# Side-chain replacements in a minibinder against FlgN

The target was the FlgN protein from Clostridia.

Target sequence: MGNALEQLRKETRDDARLYGCIRELYEQGVPFEELKAVIPDIRRTREQLHMKRMLENNNEVLMQMFSREMSFLLDAKERQEEEQFKKIDQLIRQQQSYRKAAAEAGPIGKLKRLFLPA

Starting binder sequence: MSVKEILLFKLMKDIALEAIEVTSNKDLRAQFAEIALRVEKLLGGELSEEERRIVDEVEREVSQ

Modelled complex:
Amino acid sequence: MGNALEQLRKETRDDARLYGCIRELYEQGVPFEELKAVIPDIRRTREQLHMKRMLENNNEVLMQMFSREMSFLLDAKERQEEEQFKKIDQLIRQQQSYRKAAAEAGPIGKLKRLFLPA
Amino acid sequence: MSVKEILLFKLMKDIALEAIEVTSNKDLRAQFAEIALRVEKLLGGELSEEERRIVDEVEREVSQ
């Protein structure tokens, strides 16, 4: 148990912010193997955004570009979540007519899959 | 939402809050505070006491 968190700390290469986020998810029950698998991609994305250099240099041009990119990603994801929620609501209404037929698939599992990307 | 997406948005929030602390540009501070609040709403969590304090200060700044 303690070795998992120490290995996750090593995987984040002493990036305290990344490790803090990973630890929080681990304590919420996300499996160790899933967290370990995503860390390299997250590290690469963080480096590509040059986040530490932007903050240390107080470069307003880079900050504005970063703010715009963050807003774009949020706009897209918020719209996607809203559309998925509408689709789930439609499916739930349709499923009400089939509940007496007793062939109920686990609705929570289906909802989780609908929220997965792409 | 995937674990990878959750982590990216959590890091986005942390970066926005840190950017607030390093710039004096009021428009940028307001933009990053909004980003932090939007991320938190998207993830269904709540800001820590320190995070809330940062956002509250920016919100007071905008109200003046």

All structures and effects on binding described here were computed from a modelled interface, and none was measured.

## The hydrophobic face and its margins

Once the binder's phenylalanine 9 was changed to tyrosine, predicted affinity was essentially unchanged. Both rings, on helix 1, lay against target Leu74 and Lys77, so the added hydroxyl seemed to contribute little. The starting design remained the parent.

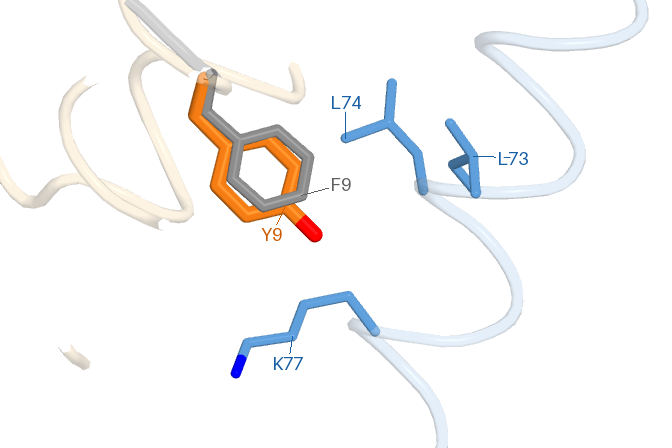
Phenylalanine 9 to tyrosine beside target Leu73, Leu74 and Lys77, with the old side chain gray, the new one orange and target residues blue. Throughout, dashed lines are the polar contacts of just the one model drawn; the text goes by what most predictions agree on, which may be fewer bonds.

The variant combining valine 22 to phenylalanine with arginine 38 to asparagine was expected to bind far less avidly than the parent, and was dropped. Binder Val22 had rested on target Leu55, while Arg38, on helix 2, had formed salt bridges with target Asp75 and Glu78. Short, neutral asparagine cannot make such bridges, but the variant could not be placed reliably, leaving the cause uncertain.

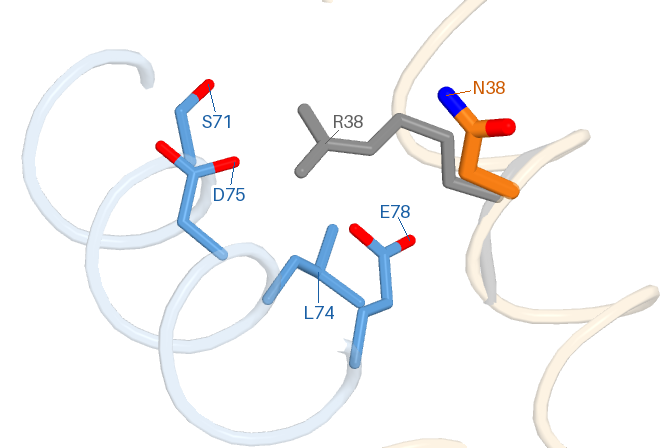
Arginine 38 to asparagine, overlaid on the parent's pose near target Leu74, Asp75 and Glu78.

Carrying lysine 10 to methionine and valine 22 to lysine, the modelled complex appeared more stable. Binder Met10 gave up a salt bridge to target Glu24 but lay across Cys21, Glu24 and Leu25, a largely nonpolar patch. Binder Lys22, at the end of helix 1, kept the contact with target Leu55 and added a hydrogen bond to its backbone. Either replacement could have been responsible, and both entered the new parent.

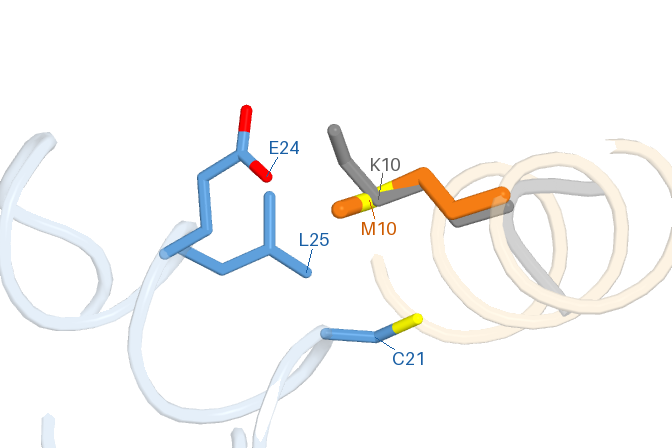
Lysine 10 to methionine against target Cys21, Glu24 and Leu25.

With methionine 12 to glycine and valine 39 to leucine, the binder's predicted affinity rose. Binder Met12 had touched target Met70, which glycine scarcely reached. On helix 2, the longer Leu39 extended to target Met70 while keeping valine's contact with Leu74. One helix may thus have taken over packing from the other, although the replacements were not tested separately. This variant became the parent.

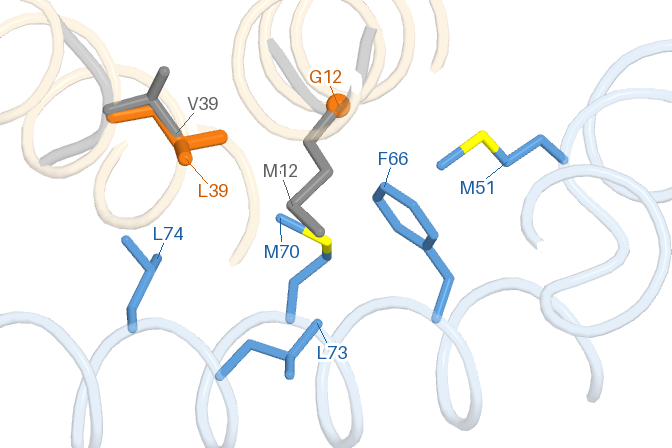
Methionine 12 to glycine and valine 39 to leucine near target Phe66, Met70 and Leu74.

## The helical hairpin and its turn

For predicted binding, alanine 19 to phenylalanine was very harmful, and the parent was retained. Binder Ala19, late in helix 1, had only grazed target Met54, Leu55 and Met63. The ring reached target Arg53, Met63 and Phe66, but binder Leu11 and Ile15 lost their contacts with target Met51 and Arg17, respectively. The extra bulk probably disturbed the seating of the helix.

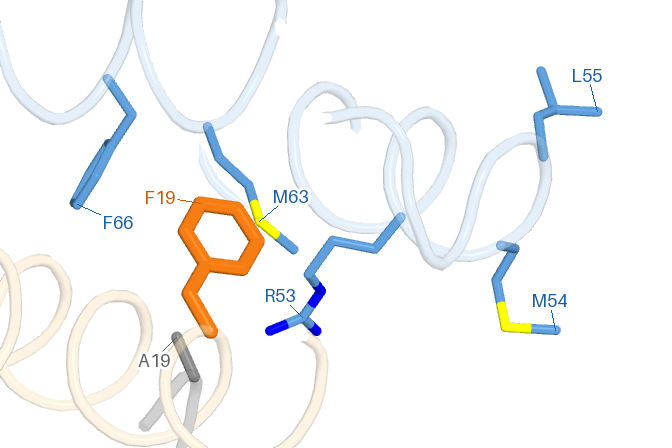
Alanine 19 to phenylalanine among target Arg53, Met54, Leu55, Met63 and Phe66.

Once glycine 12 to methionine and glutamate 18 to arginine were introduced, computed affinity was lower, and neither was kept. Binder Met12 regained its contact with target Met70. Binder Glu18, however, had paired with target Arg17, and arginine put a positive charge beside that residue. Repulsion was a plausible cause, though the restored methionine may also have mattered.

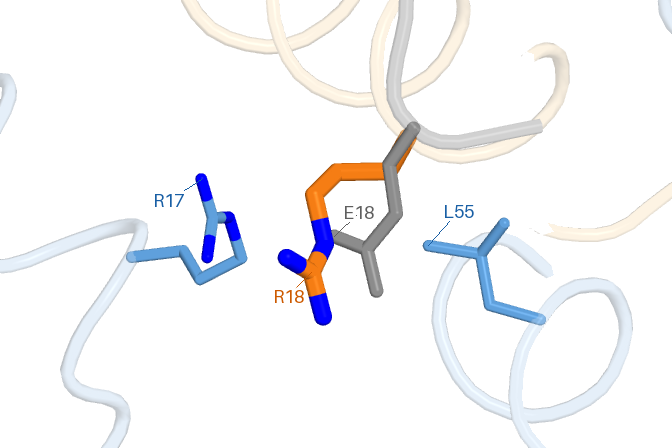
Glutamate 18 to arginine beside target Arg17 and Leu55.

The variant with asparagine 25 to arginine and isoleucine 35 to valine was predicted to bind less avidly than the parent. In the binder's loop, Arg25 lost asparagine's hydrogen bond to target Glu60 and formed no salt bridge despite its complementary charge. On helix 2, the smaller Val35 still touched target Met70 and Leu74 but no longer Ser67. Either loss could explain the result, and the pair was discarded.

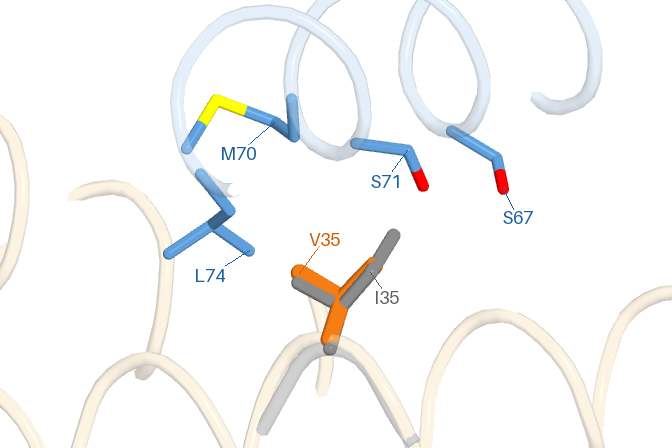
Isoleucine 35 to valine facing target Ser67, Met70 and Leu74.

## Charges at the periphery

Carrying glutamate 21 to glutamine, the modelled complex appeared about as stable as the parent's. Neither side chain at this helix 1 position made lasting contact with the target, which probably explained the indifference to charge. Glutamate stayed.

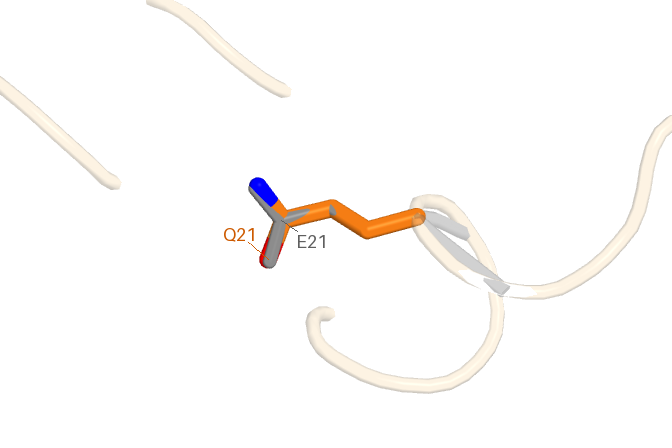
Glutamate 21 to glutamine, with no target residue close enough to draw.

When lysine 41 was changed to arginine, predicted affinity held steady. Binder Arg41, on helix 2, formed a salt bridge with target Glu81, whereas lysine had no consistent partner. Ion pairs at an exposed edge compete with water and often yield little, as may have happened here. The parent was unchanged.

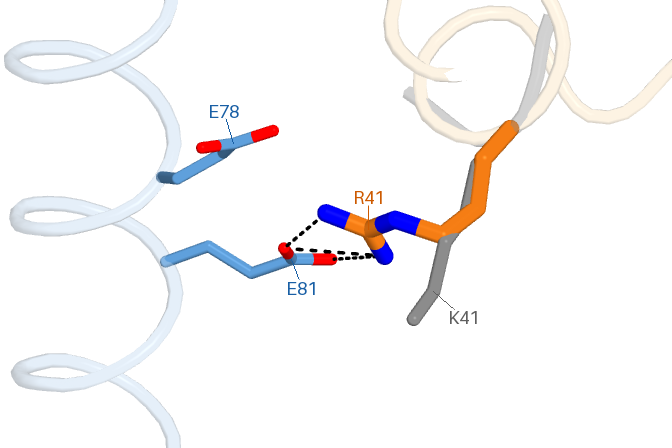
Lysine 41 to arginine near target Glu78 and Glu81.

For computed binding, glutamate 5 to glutamine together with methionine 10 to leucine was harmful. Neutral Gln5, early in the binder's helix 1, lost the salt bridge to target Lys77. Binder Leu10 still met target Cys21 and Leu25 but, unlike the longer methionine, missed Glu24. The two effects could not be separated, and neither replacement was adopted.

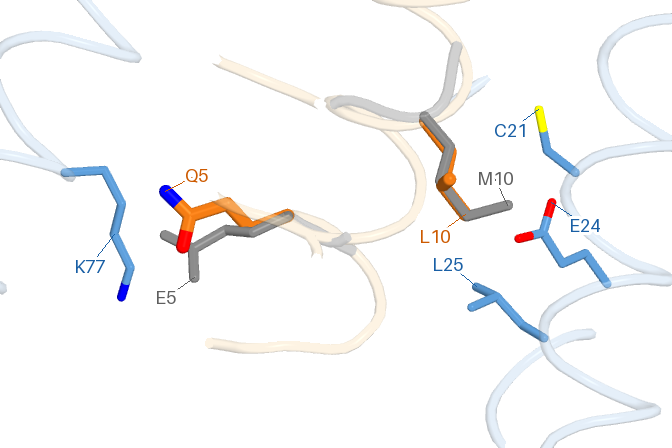
Glutamate 5 to glutamine and methionine 10 to leucine with target Lys77, Cys21, Glu24 and Leu25.

## Packing along both helices

Once alanine 19 to leucine and leucine 42 to isoleucine were in place, predicted affinity was lower, so the parent stood. Binder Leu19 pressed against target Met54, Leu55, Met63 and Phe66, but binder Leu11 and Ile15 lost the same contacts as with Phe19, again suggesting crowding. On helix 2, Ile42, which branches nearer the backbone than leucine, kept target Lys77 but lost Leu74 and Glu78, and may have shared the cost.

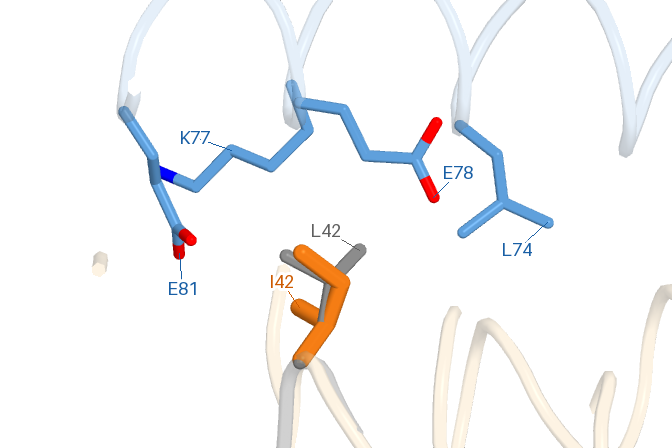
Leucine 42 to isoleucine near target Leu74, Lys77 and Glu78.

The variant pairing leucine 11 to methionine with glutamate 18 to asparagine was expected to bind less avidly, and was set aside. Binder Leu11 had nestled among target Arg17, Leu18, Cys21, Arg46 and Met51. Methionine gained Ile42 but lost Arg17, Cys21 and Met51. Binder Asn18 offered target Arg17 a hydrogen bond in place of a salt bridge. Poorer packing, weaker charge pairing or both could have contributed.

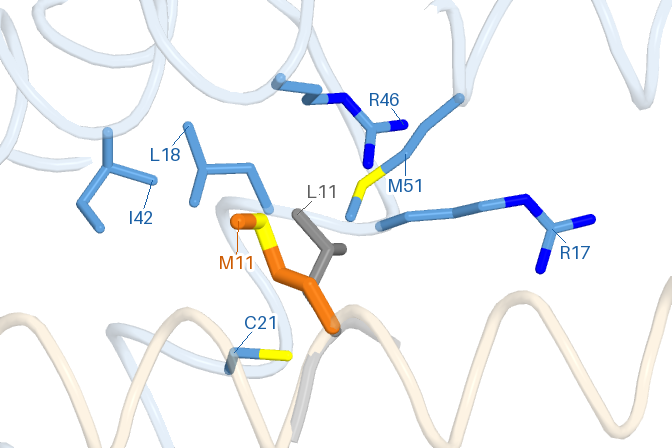
Leucine 11 to methionine among target Arg17, Leu18, Cys21, Ile42, Arg46 and Met51.

Carrying phenylalanine 32 to tyrosine and arginine 38 to asparagine, the modelled complex appeared far less stable, and the parent was kept. No dependable pose emerged. Binder Phe32, on helix 2, had lain against target Met63, Phe66 and Ser67, where a hydroxyl might fit poorly. Asn38 had now featured in both unplaceable variants, which cast suspicion on losing the bridges to target Asp75 and Glu78, although it was never tested alone.

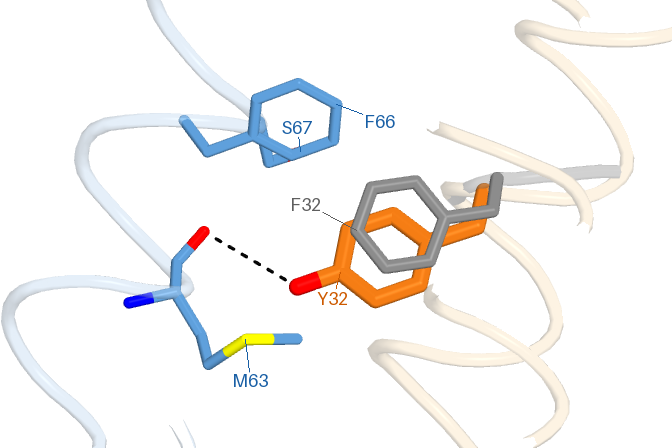
Phenylalanine 32 to tyrosine by target Met63, Phe66 and Ser67.

With isoleucine 6 to methionine, the binder's computed affinity held steady. Both side chains, early in helix 1, rested on target Leu25, a contact that apparently accepted either nonpolar shape. Isoleucine was retained.

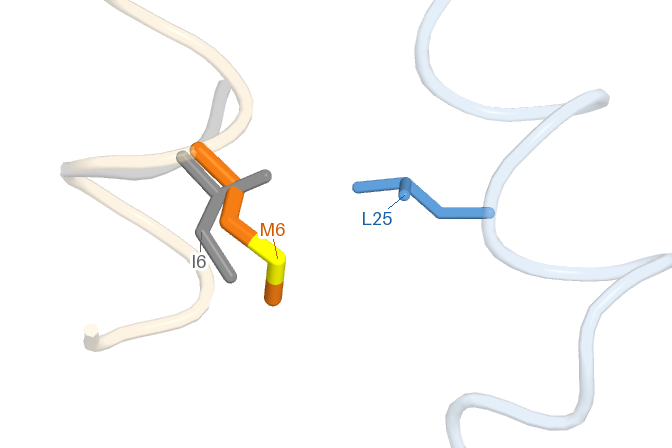
Isoleucine 6 to methionine against target Leu25.

For predicted binding, phenylalanine 32 to threonine was harmful, and it was not carried forward. Binder Thr32 still touched target Met63 and hydrogen-bonded to Ser67, but lost Phe66, while binder Gln31 lost its own bond to target Ser67. A small polar group seemed a poor substitute for the ring's nonpolar surface.

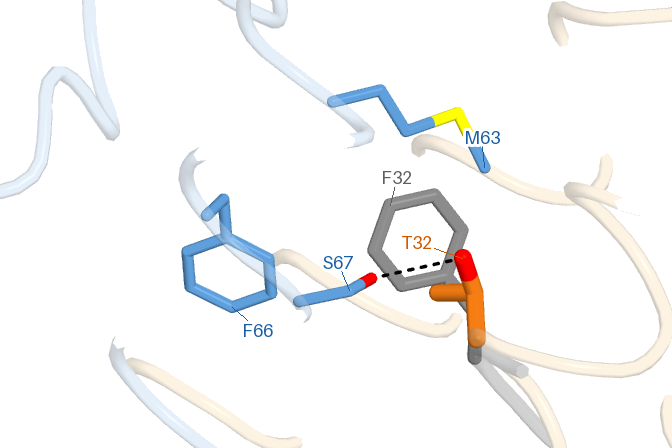
Phenylalanine 32 to threonine facing target Met63, Phe66 and Ser67.

## Helix 1 opposite target Arg17

Once isoleucine 15 was changed to threonine, predicted affinity was higher, and this variant became the parent. Binder Ile15 had touched target Arg17, Met51, Leu55 and Phe66, whereas threonine kept only Met51 and Phe66. Farther along the helix, binder Leu8 replaced Lys4 against target Ile42. The smaller residue may have let the helix settle, but the contacts did not clearly explain the gain.

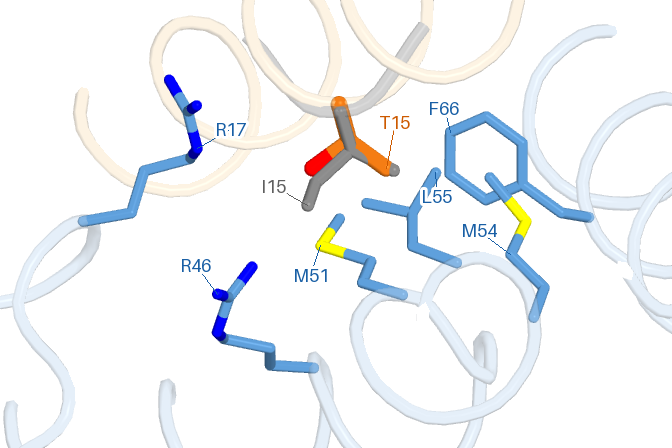
Isoleucine 15 to threonine near target Arg17, Met51, Leu55 and Phe66.

The aspartate 14 to arginine variant was expected to bind much as the parent did, and aspartate was kept. Binder Asp14 had formed a salt bridge with target Arg17, while arginine only brushed Arg17 and Cys21. The bridge seemed dispensable, perhaps because binder Glu18 could pair with the same residue.

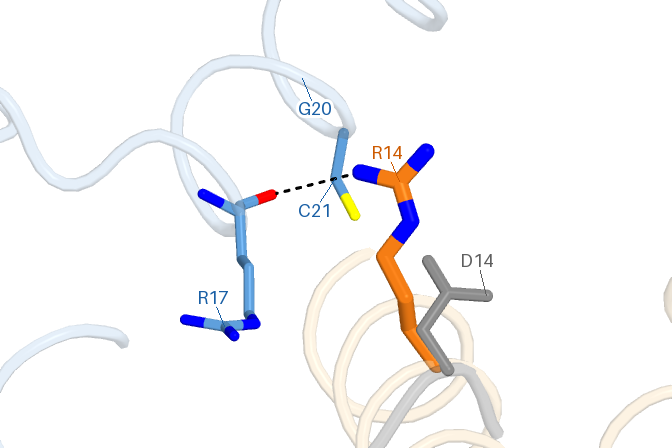
Aspartate 14 to arginine near target Arg17, Gly20 and Cys21.

## The interface as a whole

The best design carried lysine 10 to methionine, methionine 12 to glycine, isoleucine 15 to threonine, valine 22 to lysine and valine 39 to leucine. It was predicted to bind far better than the starting design, with a confidently modelled interface.

Final binder sequence: MSVKEILLFMLGKDTALEAIEKTSNKDLRAQFAEIALRLEKLLGGELSEEERRIVDEVEREVSQ

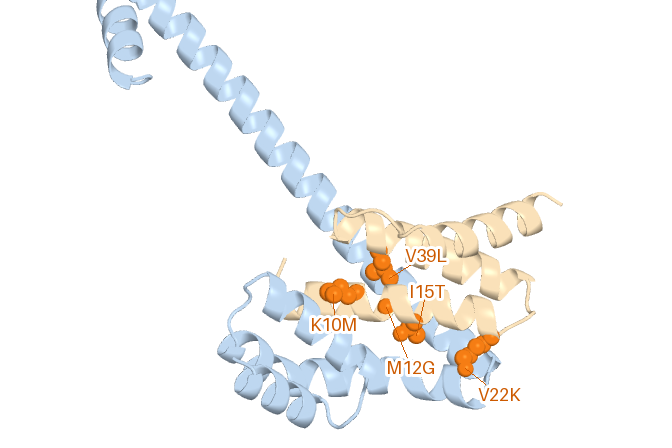
The final complex, with the target pale blue, the binder pale orange and side chains differing from the start as orange spheres.

The predictions favored nonpolar packing from both binder helices. On helix 1, Leu7, Met10 and Leu11 covered the region around target Leu18, Cys21 and Leu25. On helix 2, Phe32 met target Met63 and Phe66, Ile35 and Leu39 met Met70 and Leu74, and Leu42 lay along Lys77. Between these patches, small residues were favored at binder positions 15 and 19, and glycine at 12 when accompanied by Leu39.

Around this core, the favored designs kept binder Glu5 opposite target Lys77, Glu18 opposite Arg17, Asn25 beside Glu60, Lys22 on Leu55, and Arg38 between Asp75 and Glu78, although evidence for each came from paired replacements. The replacements tried at binder positions 6, 9, 14, 21 and 41 mattered little. The predictions argued against bulk at position 19 and a small polar residue at 32 and, less directly, against giving up the acid at 18 or the arginine at 38.